# Varying a minibinder against CutA

The target is the divalent-cation tolerance protein CutA from Hyphomicrobiales.

Target sequence: MIDTDDPIRLIYSTFATIEDAERCGSALVTQKLAACVNILPRMISIYEWNAALSHEEEVVMIVKTRQAVLERALTALQDLHPYDTPALIVLDTVSVNPAYADWLRAQTRAS

Starting binder sequence: SRSEEVVRGYLRAHMADPADAERTYERLRRFARKGRPYGISQALKKFFDRYVGSVEGHEEKIFELIANLLQAAREEAQ

Predicted complex (target, then binder):
């Protein structure tokens, strides 16, 4: 069941290093802009850059937050992220089990 | 090294807090050591946008900084 008043949102972002992902993730959780973040320490990024196909090992971070907090979370992540133009991709959720959604909302209430 | 001093010096000239300049240098050096050329480019662009004012018109300086970062990483690997 989706709460259409304040739906759960995920932010997909990537980093060159785990150190930056952990720094950014810790800041978001501490500021209550995310209930948690998941960091996947290794993924392969394939893209064109300088007219060549690049294969890079990077880090994925998935931020678990809610609509009411989303704009502040995106602004903070943009500021903290080491890149000038980071991937900050918001994903919708079809459904979230109610107990988890309740926990997530409790973790992201302002103190 | 001379390559390190070029990069550190430029960061310090534009960043008021020496600790912030050193953290920025260490991030750039880490990207260079790990072979993250796109990350170097992105981090330098953010530095120029935040502390210099813009990336536009600074392409030659950015190339110079990248070259010095890569040289410093090669020297460390020796």
């Amino acid at each position: 069941m989706i709460d259409t008043d304040d739906p759960i949102r995920l932010i997909y972002s990537t980093f060159a290093t785990i150190e930056d992902a952990e720094r950014c993730g810790s800041a978001l959780v501490t500021q209550k802009l995310a209930a948690c973040v998941n960091i996947l320490p290794r993924m392969i990024s394939i893209y064109e850059w300088n007219a060549a196909l690049s294969h890079e090992e990077e880090v994925v971070m998935i931020v678990k937050t809610r609509q009411a907090v989303l704009e502040r979370a995106l602004t903070a992540l943009q500021d903290l992220h080491p890149y000038d133009t980071p991937a900050l991709i918001v994903l919708d959720t079809v459904s979230v089990n109610p107990a988890y959604a309740d926990w997530l909302r409790a973790q992201t209430r302002a103190s | 090294s001379r390559s390190e001093e070029v990069v550190r010096g430029y960061l310090r000239a534009h960043m008021a807090d020496p600790a912030d300049a050193e953290r920025t240098y260490e991030r750039l050096r880490r990207f260079a050591r790990k072979g993250r050329p796109y990350g170097i480019s992105q981090a330098l662009k953010k530095f120029f946008d935040r502390y210099v004012g813009s990336v536009e018109g600074h392409e030659e300086k950015i190339f110079e900084l990248i070259a010095n970062l890569l040289q410093a990483a090669r020297e460390e690997a020796q």

All structures here are computer models, and every effect on binding is predicted from them rather than measured.

## Tyrosine 38 to tryptophan, glutamine 42 to methionine

What happens if the binder's third helix takes two substitutions, tyrosine 38 to tryptophan and glutamine 42 to methionine? The variant comes out far behind the starting design in the prediction.

Originally, Tyr38 rests against the target's aromatic Tyr47, Trp49 and Tyr83, while Gln42 touches Tyr83 and hydrogen-bonds to the target backbone at Asp84 and Thr85. Tryptophan may crowd the aromatic group, and methionine lacks glutamine's hydrogen-bonding amide. The variant cannot be placed reliably, however, and this pair alone cannot apportion the blame.

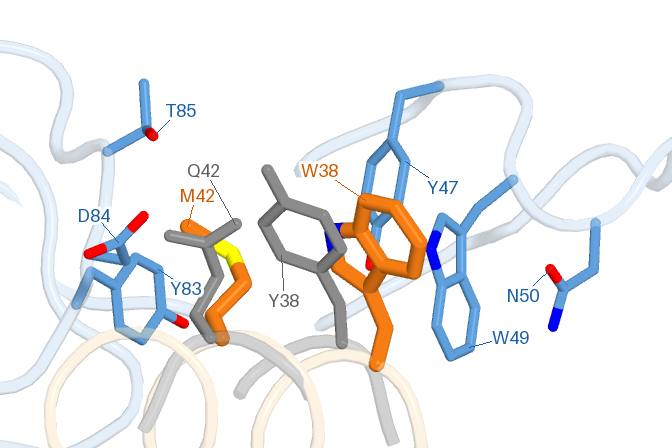
Tyrosine 38 to tryptophan and glutamine 42 to methionine, overlaid on the earlier pose, with old side chains gray, new ones orange and target residues, including Tyr47, Trp49 and Tyr83, blue. Dashes in these pictures mark polar contacts in a single prediction; a bond that most other predictions lack is treated as absent in the text.

## Tyrosine 38 to leucine

How does tyrosine 38 to leucine fare? It falls behind in the prediction, with no dependable position on the target. Leucine is hydrophobic but shorter, and probably cannot span three target rings as a flat tyrosine does.

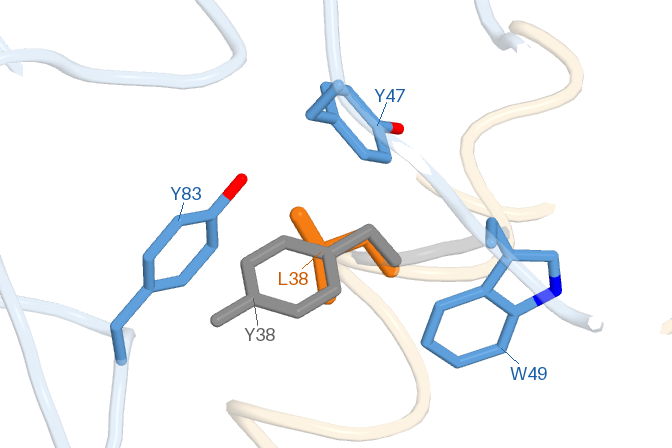
Tyrosine 38 to leucine beside target Tyr47, Trp49 and Tyr83.

## Arginine 27 to tryptophan

What about arginine 27 to tryptophan, in the binder's second helix? The prediction puts it far behind.

Arg27 forms a salt bridge with target Asp20 and leans on Pro82, though it also lies near the target's positive Arg23. The variant's placement is uncertain, but losing the bridge and adding a bulky ring plausibly outweigh any relief from repulsion.

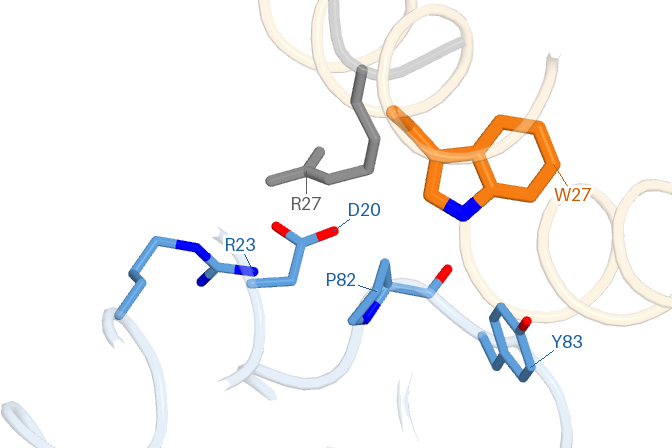
Arginine 27 to tryptophan, overlaid on the earlier pose, near target Asp20, Arg23 and Pro82.

## Glutamine 42 to asparagine, aspartate 49 to glutamate

What follows from pairing glutamine 42 to asparagine with aspartate 49 to glutamate in the third helix? This variant lands far behind in the prediction and yields no trustworthy complex.

Both substitutions keep the chemical group and alter its reach. A shorter amide may miss the target backbone at Asp84 and Thr85, while Glu49 retains a negative charge where Asp49 already sits near target Asp84. Either could be responsible.

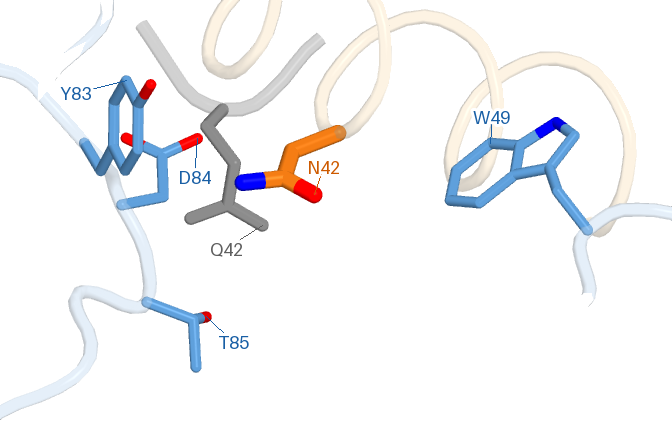
Glutamine 42 to asparagine beside target Tyr83, Asp84 and Thr85.

## Glycine 35 to glutamate

How does the loop between these helices respond to glycine 35 to glutamate? The variant comes out behind in the prediction, its binding geometry unresolved. Gly35 only grazes target Glu56. A glutamate could repel that residue, or the loop may need glycine's unusual backbone freedom.

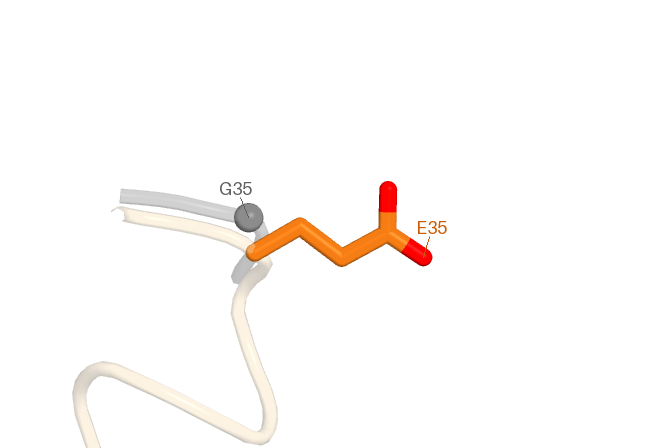
Glycine 35 to glutamate, with no target residue near enough to be drawn.

## Phenylalanine 31 to arginine

Where does phenylalanine 31 to arginine, in the second helix, leave the design? Far behind, according to the prediction.

Phe31 covers target Ala16, Thr17 and Pro82. There is no reliable model of the new contacts, but a flexible, charged side chain seems a poor replacement for a ring on this largely nonpolar patch.

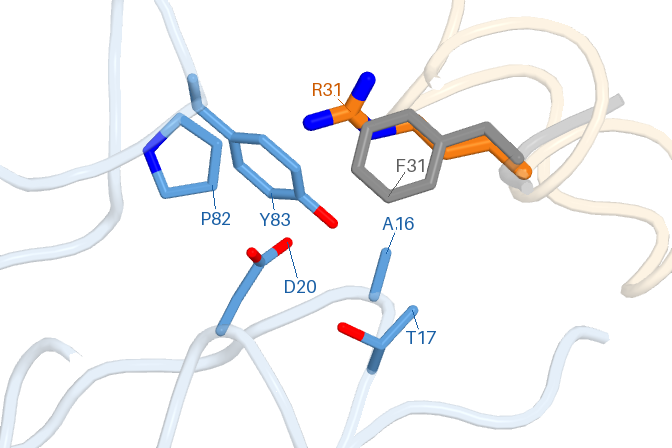
Phenylalanine 31 to arginine near target Ala16, Thr17, Asp20 and Pro82.

## Proline 37 to valine

What does proline 37 to valine do at the start of the third helix? It comes out about level in the prediction, so proline stays.

Both residues lie against target Trp49, and valine adds a hydrogen bond from its backbone to target Glu56. Binder Arg36 gains contact with target Glu57 but loses its salt bridge to Glu56, and binder Arg50 loses a hydrogen bond to the backbone of target Asp79. These changes appear to cancel.

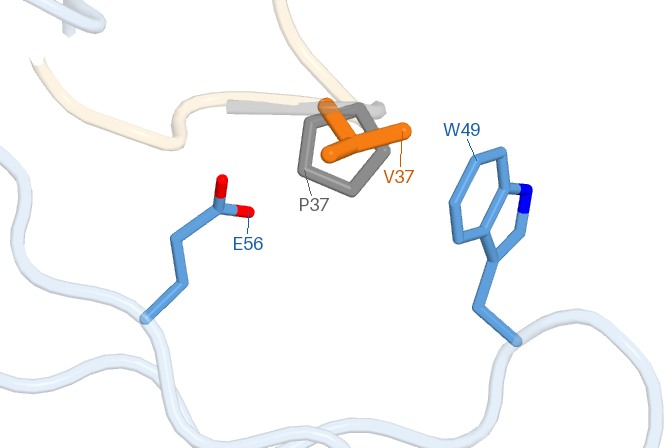
Proline 37 to valine beside target Trp49 and Glu56.

## Tyrosine 38 to tryptophan

How does tyrosine 38 to tryptophan do alone? It ends up behind in the prediction, without a settled placement.

With both leucine and tryptophan trailing, the target's aromatic group seems to prefer tyrosine's size and shape. The setback is smaller than when glutamine 42 to methionine accompanies it, suggesting that methionine carries its own cost in that pair.

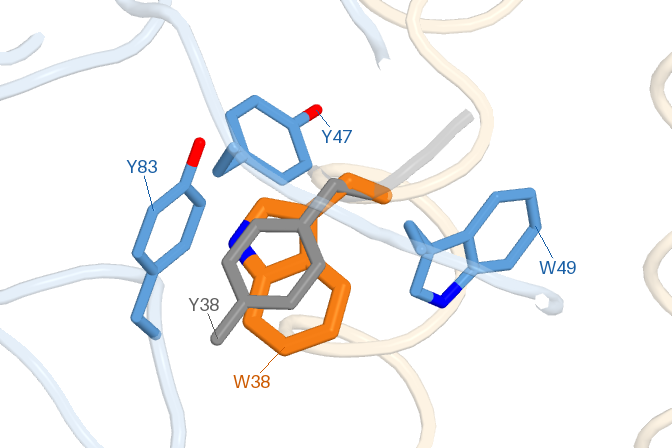
Tyrosine 38 to tryptophan among target Tyr47, Trp49 and Tyr83.

## Serine 41 to threonine

What comes of serine 41 to threonine in the third helix? The prediction is essentially a tie, and the substitution is set aside.

Either residue touches target Trp49, and one extra methyl group probably adds little. Elsewhere, binder Arg30 gains a salt bridge to target Asp20, while binder Arg36 loses one to target Glu56.

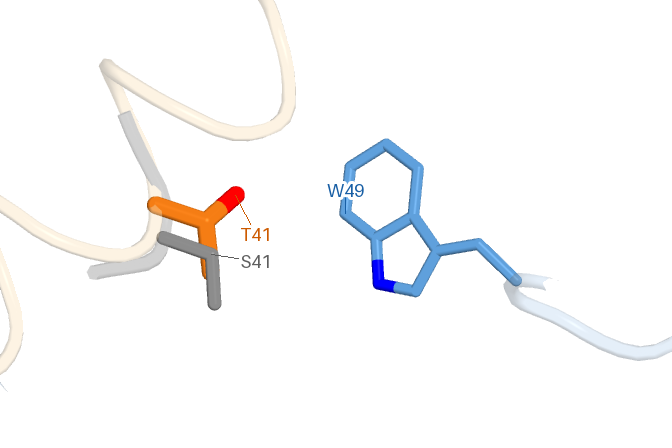
Serine 41 to threonine beside target Trp49.

## Serine 41 to tyrosine

And serine 41 to tyrosine? This variant comes out ahead in the prediction and replaces the start as the working design.

The partner is still target Trp49, but a tyrosine ring can plausibly cover more of it than serine or threonine can. Binder Arg27 loses contact with target Pro82. Binder Arg30 again bridges to target Asp20, but since that also happens with threonine, the ring is the likelier explanation.

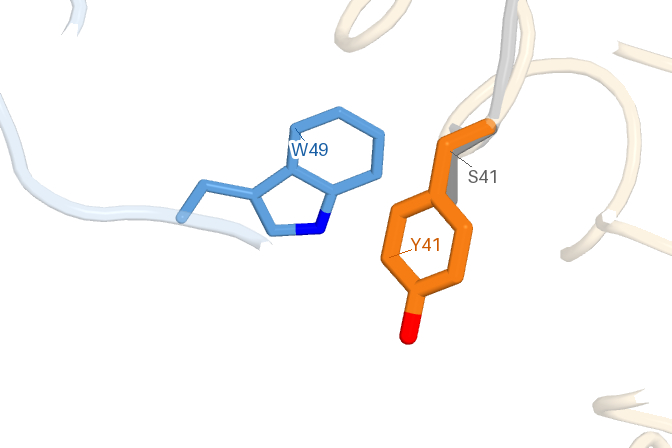
Serine 41 to tyrosine beside target Trp49.

## Phenylalanine 31 to tyrosine

What is the effect of phenylalanine 31 to tyrosine? The prediction places it ahead, and Tyr31 joins the working design.

The ring stays on target Ala16 and Thr17 and trades Pro82 for Asp20, with which it forms a hydrogen bond. Binder Arg27 regains target Pro82, although binder Arg36 loses its salt bridge to target Glu56. Unlike arginine, tyrosine offers a polar group while keeping the ring, which may explain their different results.

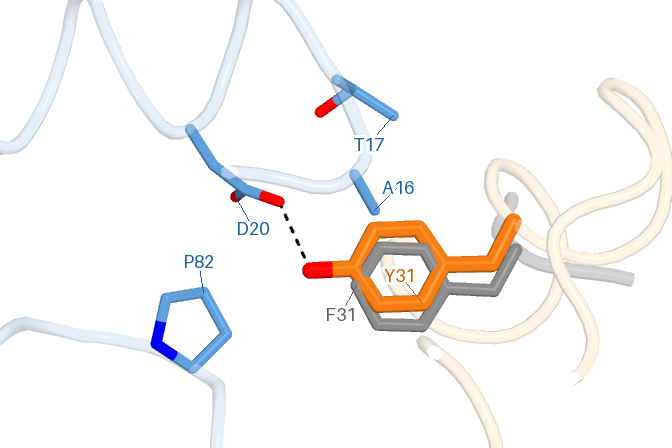
Phenylalanine 31 to tyrosine near target Ala16, Thr17, Asp20 and Pro82.

## Glycine 39 to alanine

How does glycine 39 to alanine play out in the third helix? It moves ahead in the prediction and is kept.

Gly39 scarcely reaches target Ala16 and Tyr83, whereas alanine's methyl group sits against Tyr83. Alanine also favors a helix more than glycine does. Both effects may contribute, and the gain comes even though binder Arg30 loses its contacts with target Glu19 and Asp20.

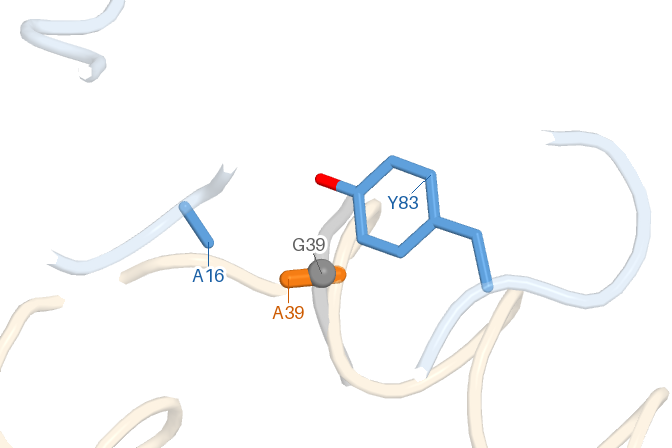
Glycine 39 to alanine beside target Ala16 and Tyr83.

## Arginine 36 to asparagine, aspartate 49 to arginine

What if arginine 36 to asparagine in the loop accompanies aspartate 49 to arginine in the third helix? Together they come out ahead in the prediction, and both are carried forward.

Asn36 keeps the contact with target Glu56 and hydrogen-bonds to Glu58 instead of the Glu57 backbone. Arg49 turns a like-charge encounter with target Asp84 into a salt bridge, while binder Lys45 loses its own bridge to that residue. Relieving repulsion is an appealing explanation, but neither substitution is tested alone.

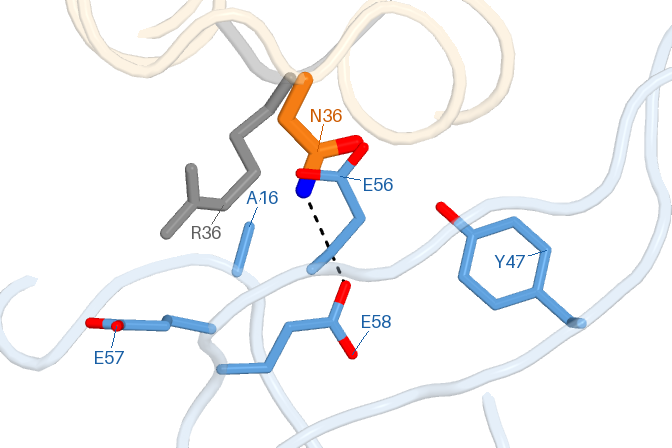
Arginine 36 to asparagine near target Glu56, Glu57 and Glu58.

## Tyrosine 38 to threonine, glutamine 42 to histidine

How do tyrosine 38 to threonine and glutamine 42 to histidine compare with the working design? In the prediction, the pair falls far behind.

Thr38 still touches target Tyr47 and Trp49, even hydrogen-bonding to Tyr47, but no longer reaches Tyr83. His42 keeps its contact with Tyr83 and its backbone-to-backbone bond with target Asp84, yet lacks glutamine's side-chain bonds to the Asp84 and Thr85 backbone. Binder Asn36 and Arg50 each lose a hydrogen bond too. The cost may be spread across these losses.

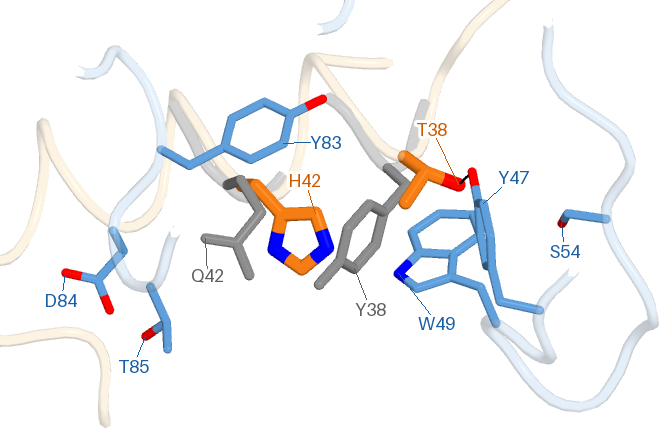
Tyrosine 38 to threonine and glutamine 42 to histidine near target Tyr47, Trp49, Tyr83, Asp84 and Thr85.

## Tyrosine 31 to asparagine

Where does tyrosine 31 to asparagine land? It comes out behind in the prediction, so Tyr31 stays.

Asn31 merely brushes target Ala16 and Thr17 and makes no bond to Asp20. Binder Arg27 also slips off target Pro82, and binder Asn36 loses its bond to target Glu58. Polarity apparently does little here without the ring's reach and surface.

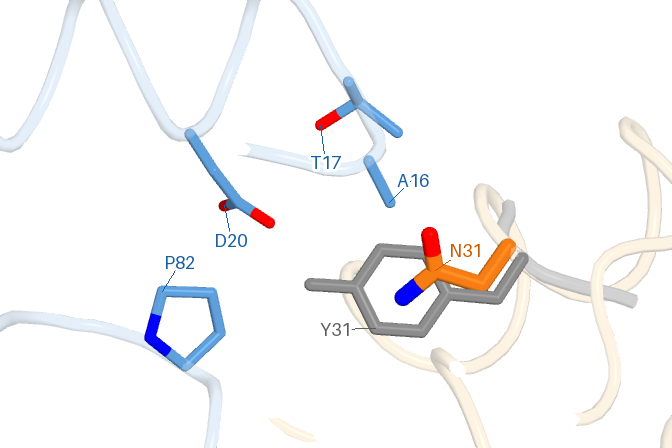
Tyrosine 31 to asparagine near target Ala16, Thr17, Asp20 and Pro82.

## Alanine 39 to glutamate

What does alanine 39 to glutamate bring? The prediction has it behind, and alanine is retained.

Glu39 touches target Ala16 instead of Tyr83 and brings a negative charge close to target Glu58. Several neighboring contacts shift: binder Asn36 switches its hydrogen bond from target Glu58 to Tyr47, and binder Tyr38 loses target Tyr83. Repulsion and crowding probably outweigh the new contacts.

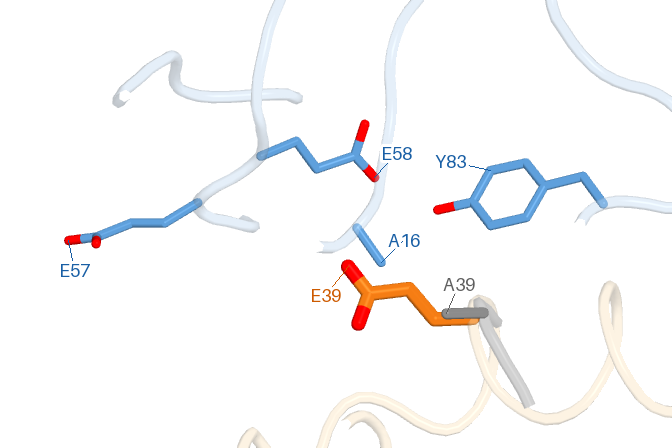
Alanine 39 to glutamate near target Ala16, Glu57, Glu58 and Tyr83.

## Phenylalanine 63 to tryptophan

What about phenylalanine 63 to tryptophan, in the binder's fourth helix? It draws roughly even in the prediction, and Phe63 stays. Either ring lies against target Trp49 and Asn50, so the larger one seems to add nothing useful.

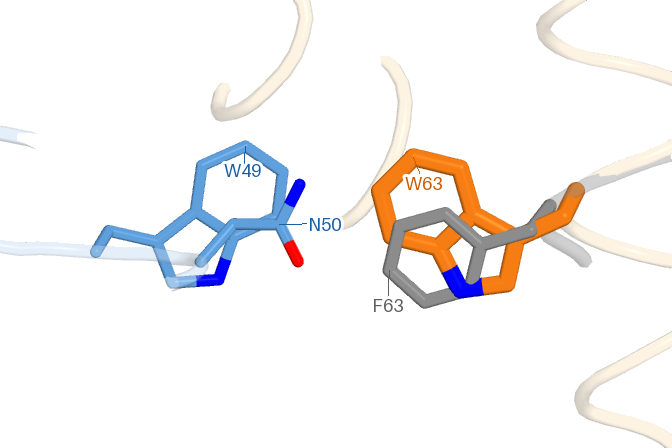
Phenylalanine 63 to tryptophan beside target Trp49 and Asn50.

## The resulting design and the target's preferences

The best design overall combines phenylalanine 31 to tyrosine, arginine 36 to asparagine, glycine 39 to alanine, serine 41 to tyrosine and aspartate 49 to arginine. It comes out far ahead of the start in the prediction, with a confidently modelled interface.

Final binder sequence: SRSEEVVRGYLRAHMADPADAERTYERLRRYARKGNPYAIYQALKKFFRRYVGSVEGHEEKIFELIANLLQAAREEAQ

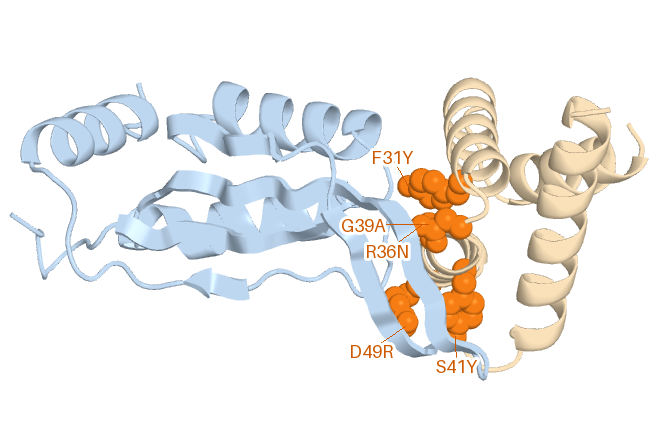
The whole final complex, with the target pale blue, the binder pale orange and side chains that differ from the start as orange spheres.

The predictions favor aromatic side chains against the target's Tyr47, Trp49 and Tyr83. On the binder, that means tyrosine at 38 to span all three and tyrosine at 41 against Trp49, with a small alanine at 39 beside Tyr83. Position 31 does best with tyrosine, which both covers target Ala16 and Thr17 and bonds to Asp20. There is some latitude at 37, for proline or valine, and at 63, for phenylalanine or tryptophan.

Around this core, the favored binder keeps Gln42 to hydrogen-bond to the target backbone at Asp84 and Thr85, and Arg27 to pair with target Asp20. Asn36 and Arg49 are favored as a pair, facing target Glu58 and Asp84 respectively. Binder Lys46 and Arg50 also engage the target around Asp79, though no variant tests them.

The predictions argue against removing the ring at 31, putting tryptophan at 27, replacing Tyr38 with something larger or smaller, and placing glutamate at 35 or 39 near the target's acidic stretch from Glu56 to Glu58. Replacing Gln42 also looks costly, although that evidence comes only from paired substitutions.